The target is a KTSC domain-containing protein from Salibacter.

Target sequence: MRIIKTIPNENFTVTIFDMNEKYVVKLEGGSIEQSYKVSKDGFSGVEELEEMLDDEFYDNAIKEHIALHDNLKKSYGRLKKKSST

Starting antibody Fv, with VH and VL each numbered sequentially: VH: EVQLVESGAEVKKPGASVKVSCKASGYTSTYYYIHWVRQAPGQRLEWMGWILAYDGDTKYSQKFQDRVTITRDTSASTAYMELSSLRSEDTAIYYCARGIPYFSSSYFPETPLLISYWGQGTLVTVSS VL: QSALTQPASVSGSPGQSITISCTGTSSDVGDFYYVSWFQQHPGKAPKLMLYDVSKRASGVSSRFSGSKSGNTASLTISGLQAEDEADYYCSSDLSGGKYVFGGGTKLTVL

Here is the predicted structure of the unmutated complex.
């Protein structure tokens, strides 16, 4: 898996990878990572993939990231409640 | 470039209300917080509350929660702060500021807010 | 806003280093994890200088540095210059999704 590009973003470290017949878009932030694997066949190149990563994509990615983090936080809270008497 | 532009200065009588606007531009995401922070002449910064532009969720300072209402209009990229039952002590500059989630595992289980951009401030004068 | 305590004023001469402290004084600050610092010149809006304790905002001089030990964060300005004369505020998240600023510190450059 090879790095093609890093995209500036205020919330995430955004990296596009080349992985054989797929592109991998990775959004890294804190305790959660989102990884989107897509077939290269659907794209004329990485530039078209970048166009798919529009503002709505990133807004929804932030929302989903917070939801995933909240699931982890709640599970942590249940664990810590078990440790109390 | 991100800009926050606030509405113009206001002069009000005691007992009235004031509504200050804060228009965000240069940023197309809607997942940001607008904080409202006031500063009386010669005084400290005082956090009043925030609204999440994405869904309209709010949090208020306990000091202001009975008199402040923060709203937003997503289609206009604008947040509003309304302060009611004004008194002379409410004479201040009212700032809006943009916050975003700061994602770092160092703060697990919490997600702090990063405040980076500020409006120019709106002077509200309350006098009889 | 009793949750963060700063000295009311500090002063220094050009070329010196000064340090401004910010102490978390309440369990409502949590472990006082996330600290930002803002500079405010008279008549201007605050400007973000440091976030996440020690990270400089874009365009901020390396003369500004930050650190934290226990419940006390520190802003250090080295090579003090006349334009550094301003008010400085620390800030942090509070429990329950709320926020707080310190009382502010007036820096005078003599």
């Amino acid at each position: 898996m090879r790095i093609i590009k890093t995209i500036p973003n205020e919330n995430f470290t955004v990296t596009i990878f080349d992985m054989n017949e797929k592109y991998v878009v990775k959004l890294e932030g804190g305790s959660i990572e989102q990884s989107y694997k897509v077939s290269k066949d659907g794209f004329s190149g990485v530039e078209e993939l970048e166009e798919m990563l529009d503002d709505e994509f990133y807004d929804n990615a932030i929302k989903e990231h917070i939801a995933l983090h909240d699931n982890l936080k709640k599970s942590y809270g249940r664990l810590k409640k078990k440790s109390s008497t | 470039e991100v800009q926050l532009v606030e509405s113009g200065a206001e002069v009000k009588k005691p007992g009235a209300s004031v509504k200050v606007s804060c228009k965000a531009s240069g940023y197309t995401s809607t997942y940001y917080y607008i904080h409202w922070v006031r500063q009386a002449p010669g005084q400290r910064l005082e956090w009043m509350g925030w609204i999440l532009a994405y869904d309209g969720d709010t949090k208020y300072s306990q000091k202001f929660q009975d008199r402040v209402t923060i709203t937003r209009d997503t289609s206009a990229s604008t947040a509003y702060m309304e302060l009611s039952s004004l008194r002379s002590e409410d004479t201040a500059i009212y700032y809006c500021a943009r916050g975003i989630p700061y994602f770092s595992s160092s703060y697990f289980p919490e997600t702090p807010l990063l405040i980076s951009y500020w409006g120019q401030g709106t002077l509200v004068t309350v006098s009889s | 806003q009793s949750a963060l305590t700063q000295p009311a004023s500090v002063s220094g001469s050009p070329g010196q280093s000064i340090t401004i402290s910010c102490t978390g004084t309440s369990s409502d600050v949590g472990d006082f994890y996330y600290v930002s610092w803002f500079q405010q010149h008279p008549g201007k809006a605050p400007k973000l200088m440091l976030y996440d304790v020690s990270k400089r905002a874009s365009g901020v001089s390396s003369r500004f540095s930050g650190s934290k030990s226990g419940n006390t964060a520190s802003l250090t300005i080295s090579g003090l210059q006349a334009e550094d004369e301003a008010d400085y505020y620390c800030s942090s998240d509070l429990s329950g999704g709320k926020y707080v600023f310190g009382g502010g510190t007036k820096l005078t450059v003599l």

The structures and outcomes described here are computed by a structural model and have not been verified by measurement.

The first round tests VH F103Q. This CDR-H3 phenylalanine lies against target N11, F12, G29, H65 and I66, where loop and strand residues meet a helix. Computed binding falls sharply, and the model cannot place the antibody with confidence. Glutamine probably lacks the broad nonpolar face needed to cover this site. The starting design remains the baseline.

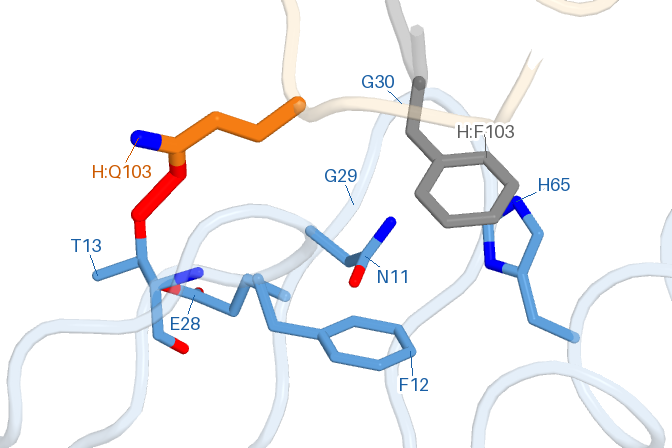
VH F103Q near target N11, F12, G29 and H65, with the old side chain in gray, the new one in orange and target residues in blue. Each close-up shows one of several predicted models, with close polar atoms joined by dashes; the description keeps to bonds found in a majority of the models.

VH Y54W replaces a CDR-H2 tyrosine that rests on target D59 and K63 and hydrogen-bonds to N60. The design ranks about level with the baseline, which is kept. Tryptophan retains the packing but loses the hydrogen bond, suggesting that an aromatic surface against this helix matters more than the hydroxyl.

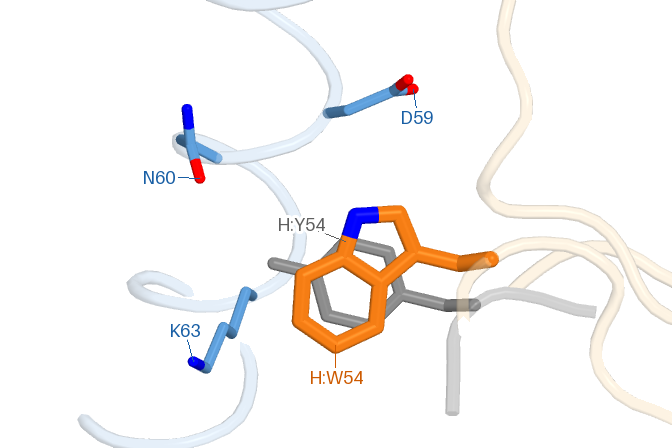
VH Y54W beside target D59, N60 and K63.

Next comes VH P109T in CDR-H3, where proline contacts target K73 and Y76 and makes a backbone hydrogen bond to H69. The mutation is expected to help and enters the baseline. Threonine keeps both packing contacts, the H69 bond is absent from this model, and VH P101 now reaches target I66. Removing the proline ring may let the loop settle more comfortably along the helix.

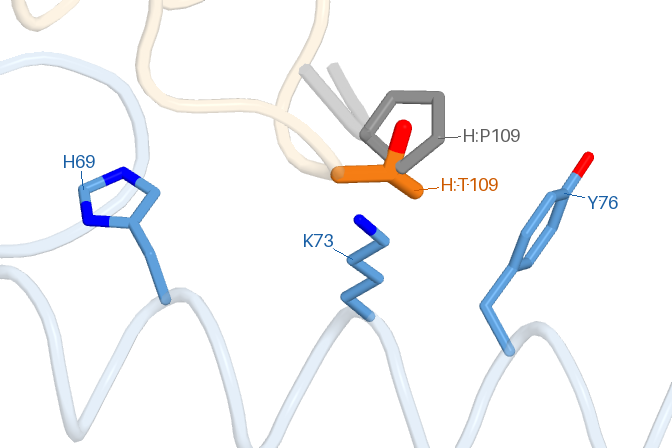
VH P109T with target H69, K73 and Y76.

VH Y27R and Y31I are tested together in CDR-H1. Y27 only grazes target E10 and N11, whereas Y31 lies across D59, I62, K63 and I66 and bonds to D59 through its backbone. The modelled interaction gets weaker, so both are dropped. R27 finds no lasting partner, and I31 loses I66 and the backbone bond. VH Y54 also leaves target D59 and N60, bonding to K63 instead. Isoleucine may be too short to span this face of the helix, although the pairing leaves the cause uncertain.

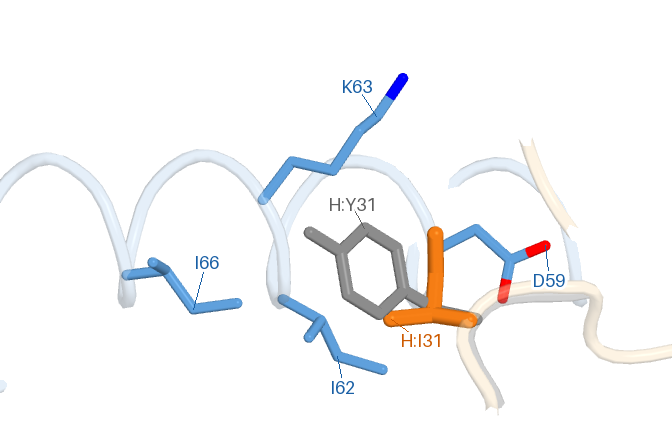
VH Y31I against target D59, I62, K63 and I66.

The following round combines VH T28R and T109Y. The first threonine hydrogen-bonds to target D55, and the second sits against K73 and Y76. Computed binding is essentially unchanged, and the baseline stands. R28 forms a salt bridge with D55, while Y109 merely brushes H69 and K73. A gain may offset a loss, or an exposed salt bridge may be worth little more than the hydrogen bond it replaces.

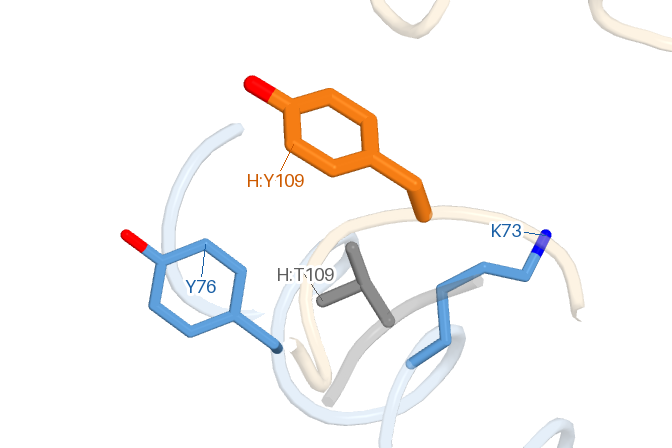
VH T109Y near target K73 and Y76.

VH Y54D is paired with VH P101Q. The tyrosine contacts target D59, N60 and K63, while the proline touches I66 and makes a backbone hydrogen bond to N11. The pair is predicted to diminish binding and is set aside. D54 trades the ring's contacts for a salt bridge with K63, and Q101 keeps proline's contacts and adds I62. Lost aromatic packing is a plausible cause, though glutamine could also loosen the loop.

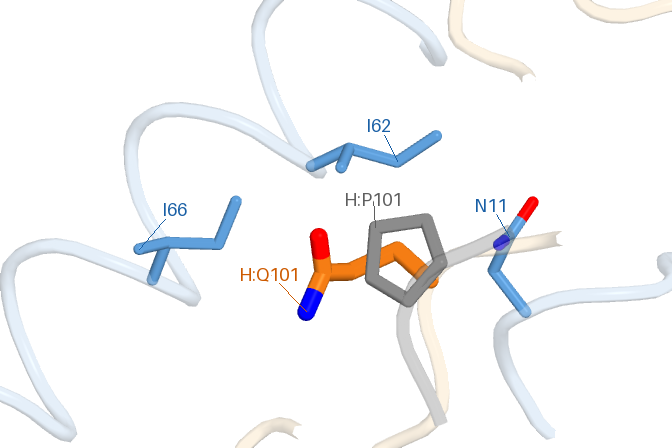
VH P101Q with target N11, I62 and I66.

VH Y31E changes only the tyrosine that spans target D59, I62, K63 and I66. The design ranks far lower, yields no reliable pose and is discarded. Although K63 offers a positive charge, a carboxylate here would also face two isoleucines and the acidic D59, which probably makes it a poor substitute for the ring.

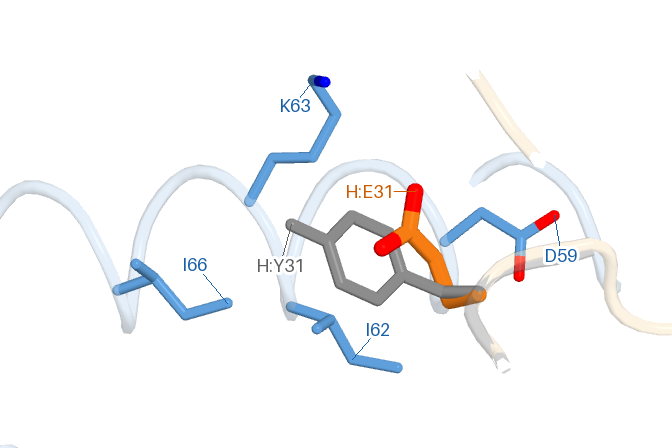
VH Y31E beside target D59, I62, K63 and I66.

Two CDR-H3 hydroxyl side chains give way to isoleucine in VH S106I and T111I. S106 has no persistent target contact, and T111 only skims target I66 and H69. Computed binding goes up, and both mutations join the baseline. I111 now packs against I66 and H69, while I106 lightly touches H69.

The surrounding contacts shift too. VH S105 gains a backbone hydrogen bond to target S31, and VH Y107 settles on target L72 and Y76. Meanwhile VH F108 leaves target L72, and VH E110 loses its salt bridge to target K73. Better nonpolar coverage of the helix is a likely explanation, but neither mutation can be credited alone.

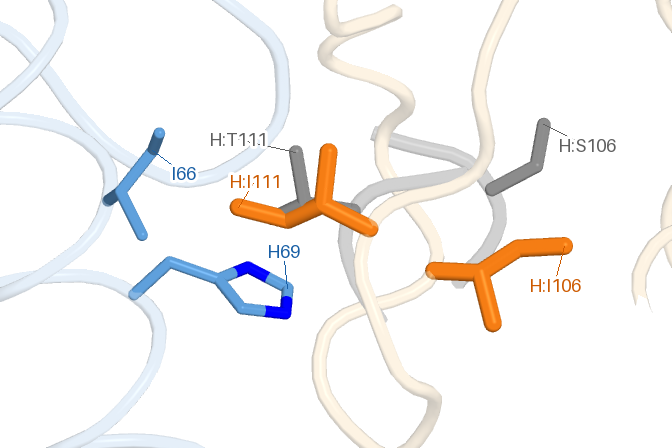
VH T111I and S106I near target I66 and H69.

VH T109N is tested with VH I115P. In the current baseline, T109 makes a backbone hydrogen bond to target H69, and I115 makes no regular contact with the target. This combination is expected to hurt badly and is not retained. N109 preserves the H69 bond and P115 stays off the target, but the backbone bond between VH F103 and target G30 disappears. The contacts hardly explain so large a loss; proline may distort the base of CDR-H3.

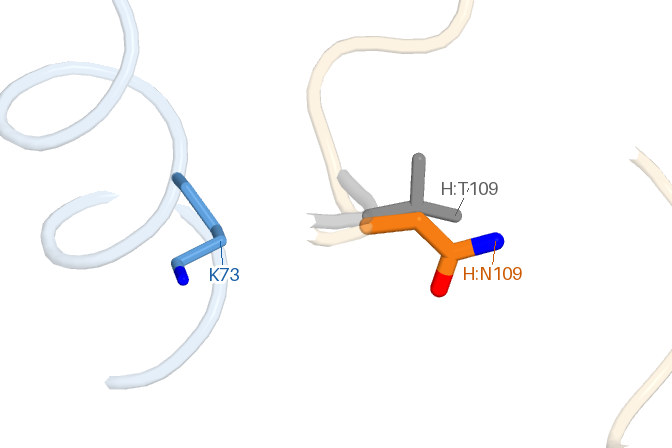
VH T109N near target K73.

In VH I106V and Y107D, the outgoing isoleucine grazes target H69 and the tyrosine lies on L72 and Y76. The modelled interaction holds about steady, leaving the baseline in place. V106 makes no sustained contact, and D107 hydrogen-bonds to target S31 as VH S105 lets go of it. VH F108 returns to target L72, and VH E110 again pairs with target K73. Neighbouring residues appear able to compensate for the missing ring.

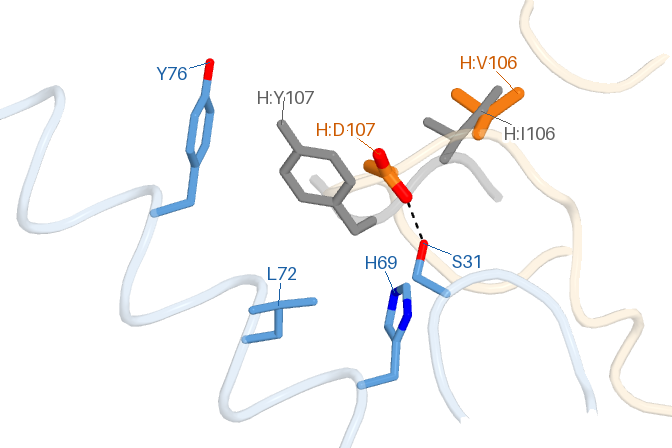
VH Y107D and I106V with target S31, H69, L72 and Y76.

Another round joins VH S29G with VL L94A. The CDR-H1 serine hydrogen-bonds to target D59, while the CDR-L3 leucine has no stable contact with the target. Together they are predicted to boost binding, and both are carried forward. VH G29 barely meets target D55 and D59, VL A94 remains out of contact, and VH E110 regains its salt bridge with target K73. Glycine may allow a closer fit or a more favorable backbone shape, though this round cannot separate the two mutations.

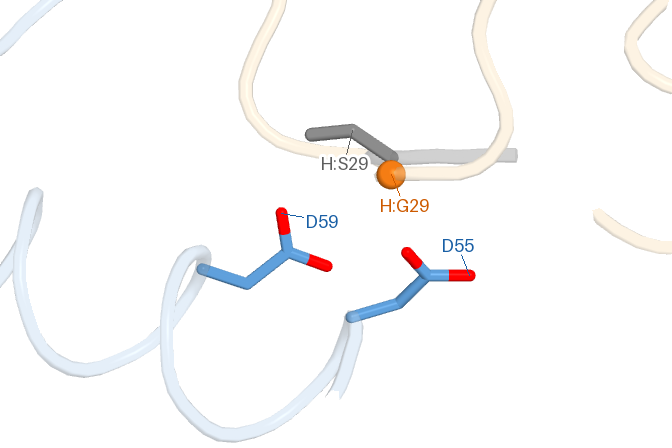
VH S29G beside target D55 and D59.

VH F103L and I111E alter two nonpolar contacts. F103 occupies its site among target N11, F12, G29, H65 and I66, with a backbone bond to G30, and I111 covers I66 and H69. Computed binding goes down steeply, and the pair is rejected. L103 keeps the backbone bond and reaches I62 but loses G29 and I66. E111 gives up H69 and brings its negative charge close to target D70, while VH Y107 comes off target L72 and Y76. Poorer packing and charge repulsion could both contribute.

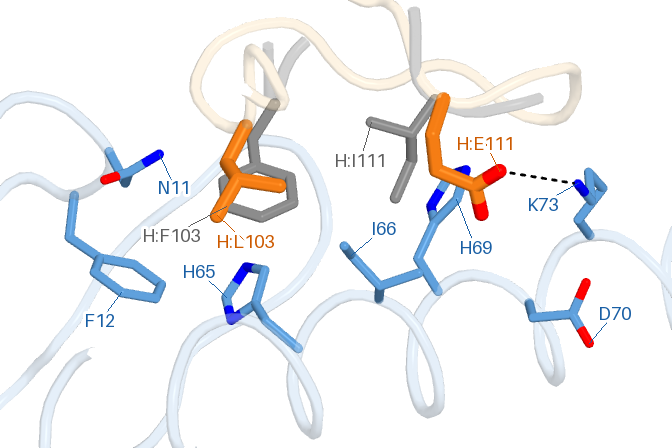
VH F103L and I111E with target N11, F12, H65, I66, H69 and D70.

VH Y27N and F103Y come next. Y27 lightly touches target E10, N11, D59 and I62, and F103 sits in the site just described. The result ranks far below the baseline and goes no further. N27 has no lasting contact, and VH T28 loses its hydrogen bond to target D55. Y103 retains most of the ring's contacts but loses target I66 and the G30 bond. The site may have no room for a hydroxyl, or the loss of Y27 may unsettle CDR-H1.

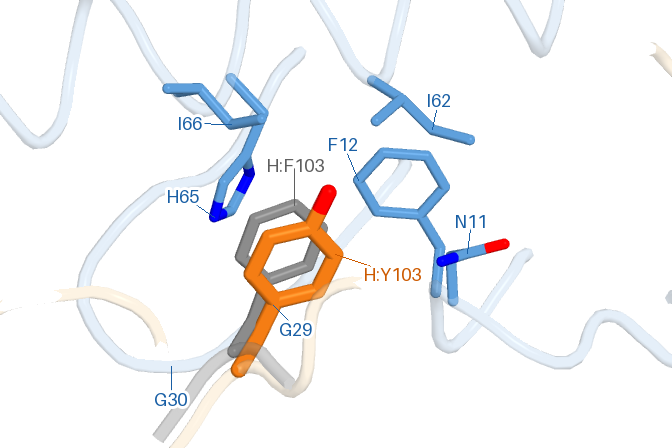
VH F103Y among target N11, F12, G29, G30, I62, H65 and I66.

VH Y31L and F103R replace the two rings that flank target I66, one extending toward D59 and K63 and the other toward N11 and F12. The modelled interaction gets much weaker, with no dependable pose, so neither is kept. Leucine offers less surface than tyrosine, and arginine would bring a charge into a partly nonpolar site. Either could be responsible.

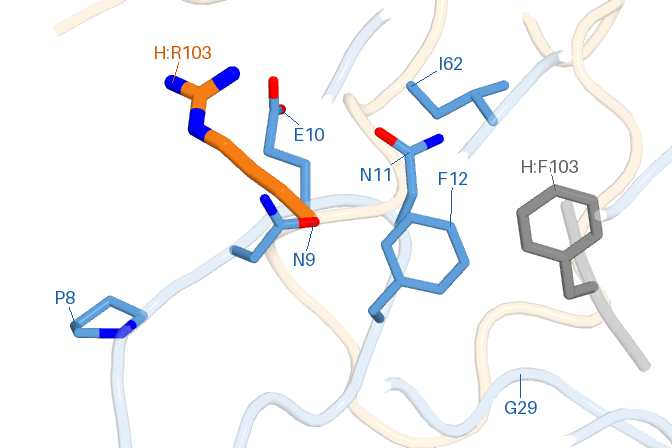
VH F103R, with the variant laid onto the earlier design's pose, near target N11, F12, G29 and I62.

VH G29S restores serine where glycine just brushes target D55 and D59, leaving VL A94 in place. The reversal is expected to hurt, and glycine stays. Serine recovers its hydrogen bond to D59, yet that bond evidently does not repay the cost of the side chain. This isolates a benefit of glycine, probably through fit or backbone freedom.

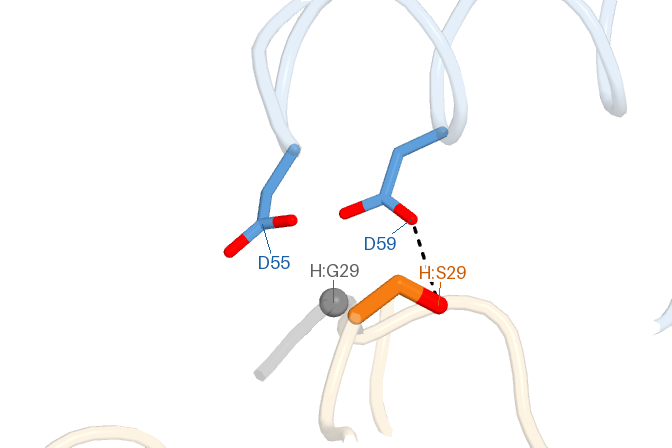
VH G29S with target D55 and D59.

VH G29W puts the largest side chain at the same spot beside target D55 and D59. Computed binding drops heavily, no convincing pose emerges, and the baseline is retained. Taken with serine, this suggests that the position has little room or needs a backbone shape that suits glycine.

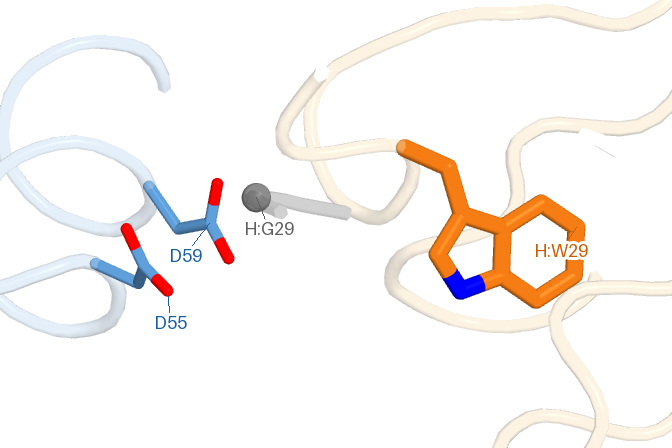
VH G29W, with the variant laid onto the earlier design's pose, beside target D55 and D59.

VH E110Y and I111T change the glutamate that pairs with target K73 and the isoleucine that covers I66 and H69. The design ranks lower and is not adopted. Y110 lies on I66 in place of the salt bridge, and T111 has no steady contact. VH F103 shifts away from target N11 and F12 toward H69, and VH S105 loses its bond to target S31. The loop appears to slip from its seat, though either mutation could cause this.

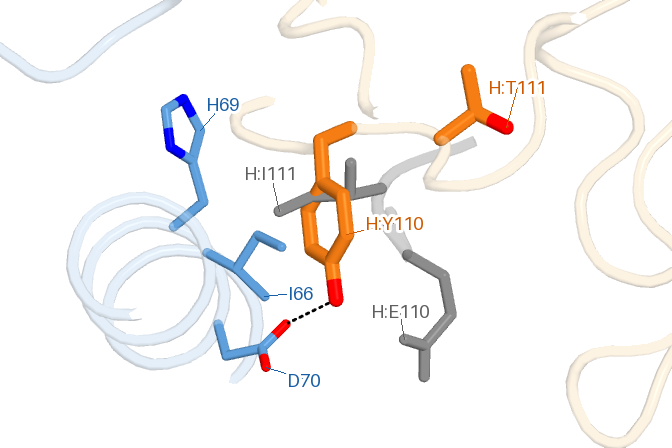
VH E110Y and I111T near target I66, H69 and D70, with the old binder laid onto the new pose.

The best design carries VH S29G, S106I, P109T and T111I together with VL L94A. It ranks far higher than the start, and its predicted interface is confident.

Final sequence: VH: EVQLVESGAEVKKPGASVKVSCKASGYTGTYYYIHWVRQAPGQRLEWMGWILAYDGDTKYSQKFQDRVTITRDTSASTAYMELSSLRSEDTAIYYCARGIPYFSSIYFTEIPLLISYWGQGTLVTVSS VL: QSALTQPASVSGSPGQSITISCTGTSSDVGDFYYVSWFQQHPGKAPKLMLYDVSKRASGVSSRFSGSKSGNTASLTISGLQAEDEADYYCSSDASGGKYVFGGGTKLTVL

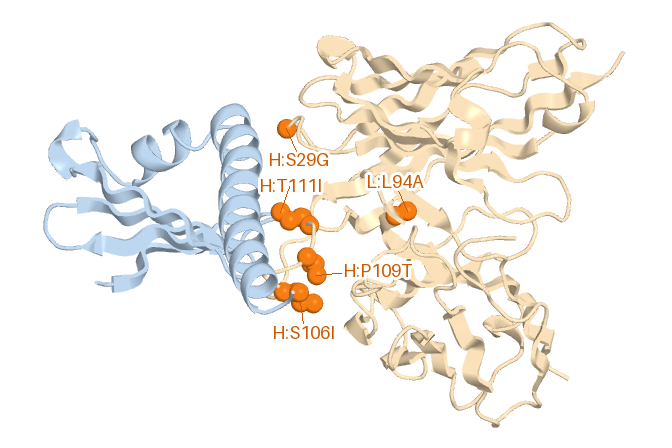
The whole final complex, with the target in pale blue, the binder in pale orange and side chains that differ from the start as orange spheres.

The predictions favor a VH-led interface built on two aromatic residues: F103 where target N11, F12 and G29 meet H65 and I66, and Y31 across target D59, I62, K63 and I66. Every design that replaces either ranks lower, although only F103Q and Y31E test them alone. The model also favors glycine at VH 29 and threonine over proline at VH 109, and accepts either tyrosine or tryptophan at VH 54. Isoleucine at VH 111 appears to suit target I66 and H69, on evidence from paired mutations.

Polar contacts surround this packing: VH T28 with target D55, VH T30 with target D59, VH R98 with target E10, VH E110 with target K73, and CDR-H3 backbone bonds to target N11, G30, S31 and H69. VH 28, 106 and 107 appear more tolerant of change. The predictions argue against polar or charged replacements for the two key rings, bulk at VH 29 and, less certainly, an acid near target D70 or proline at VH 115. On this surface, a new hydrogen bond or salt bridge is not expected to help if it costs packing or loop fit.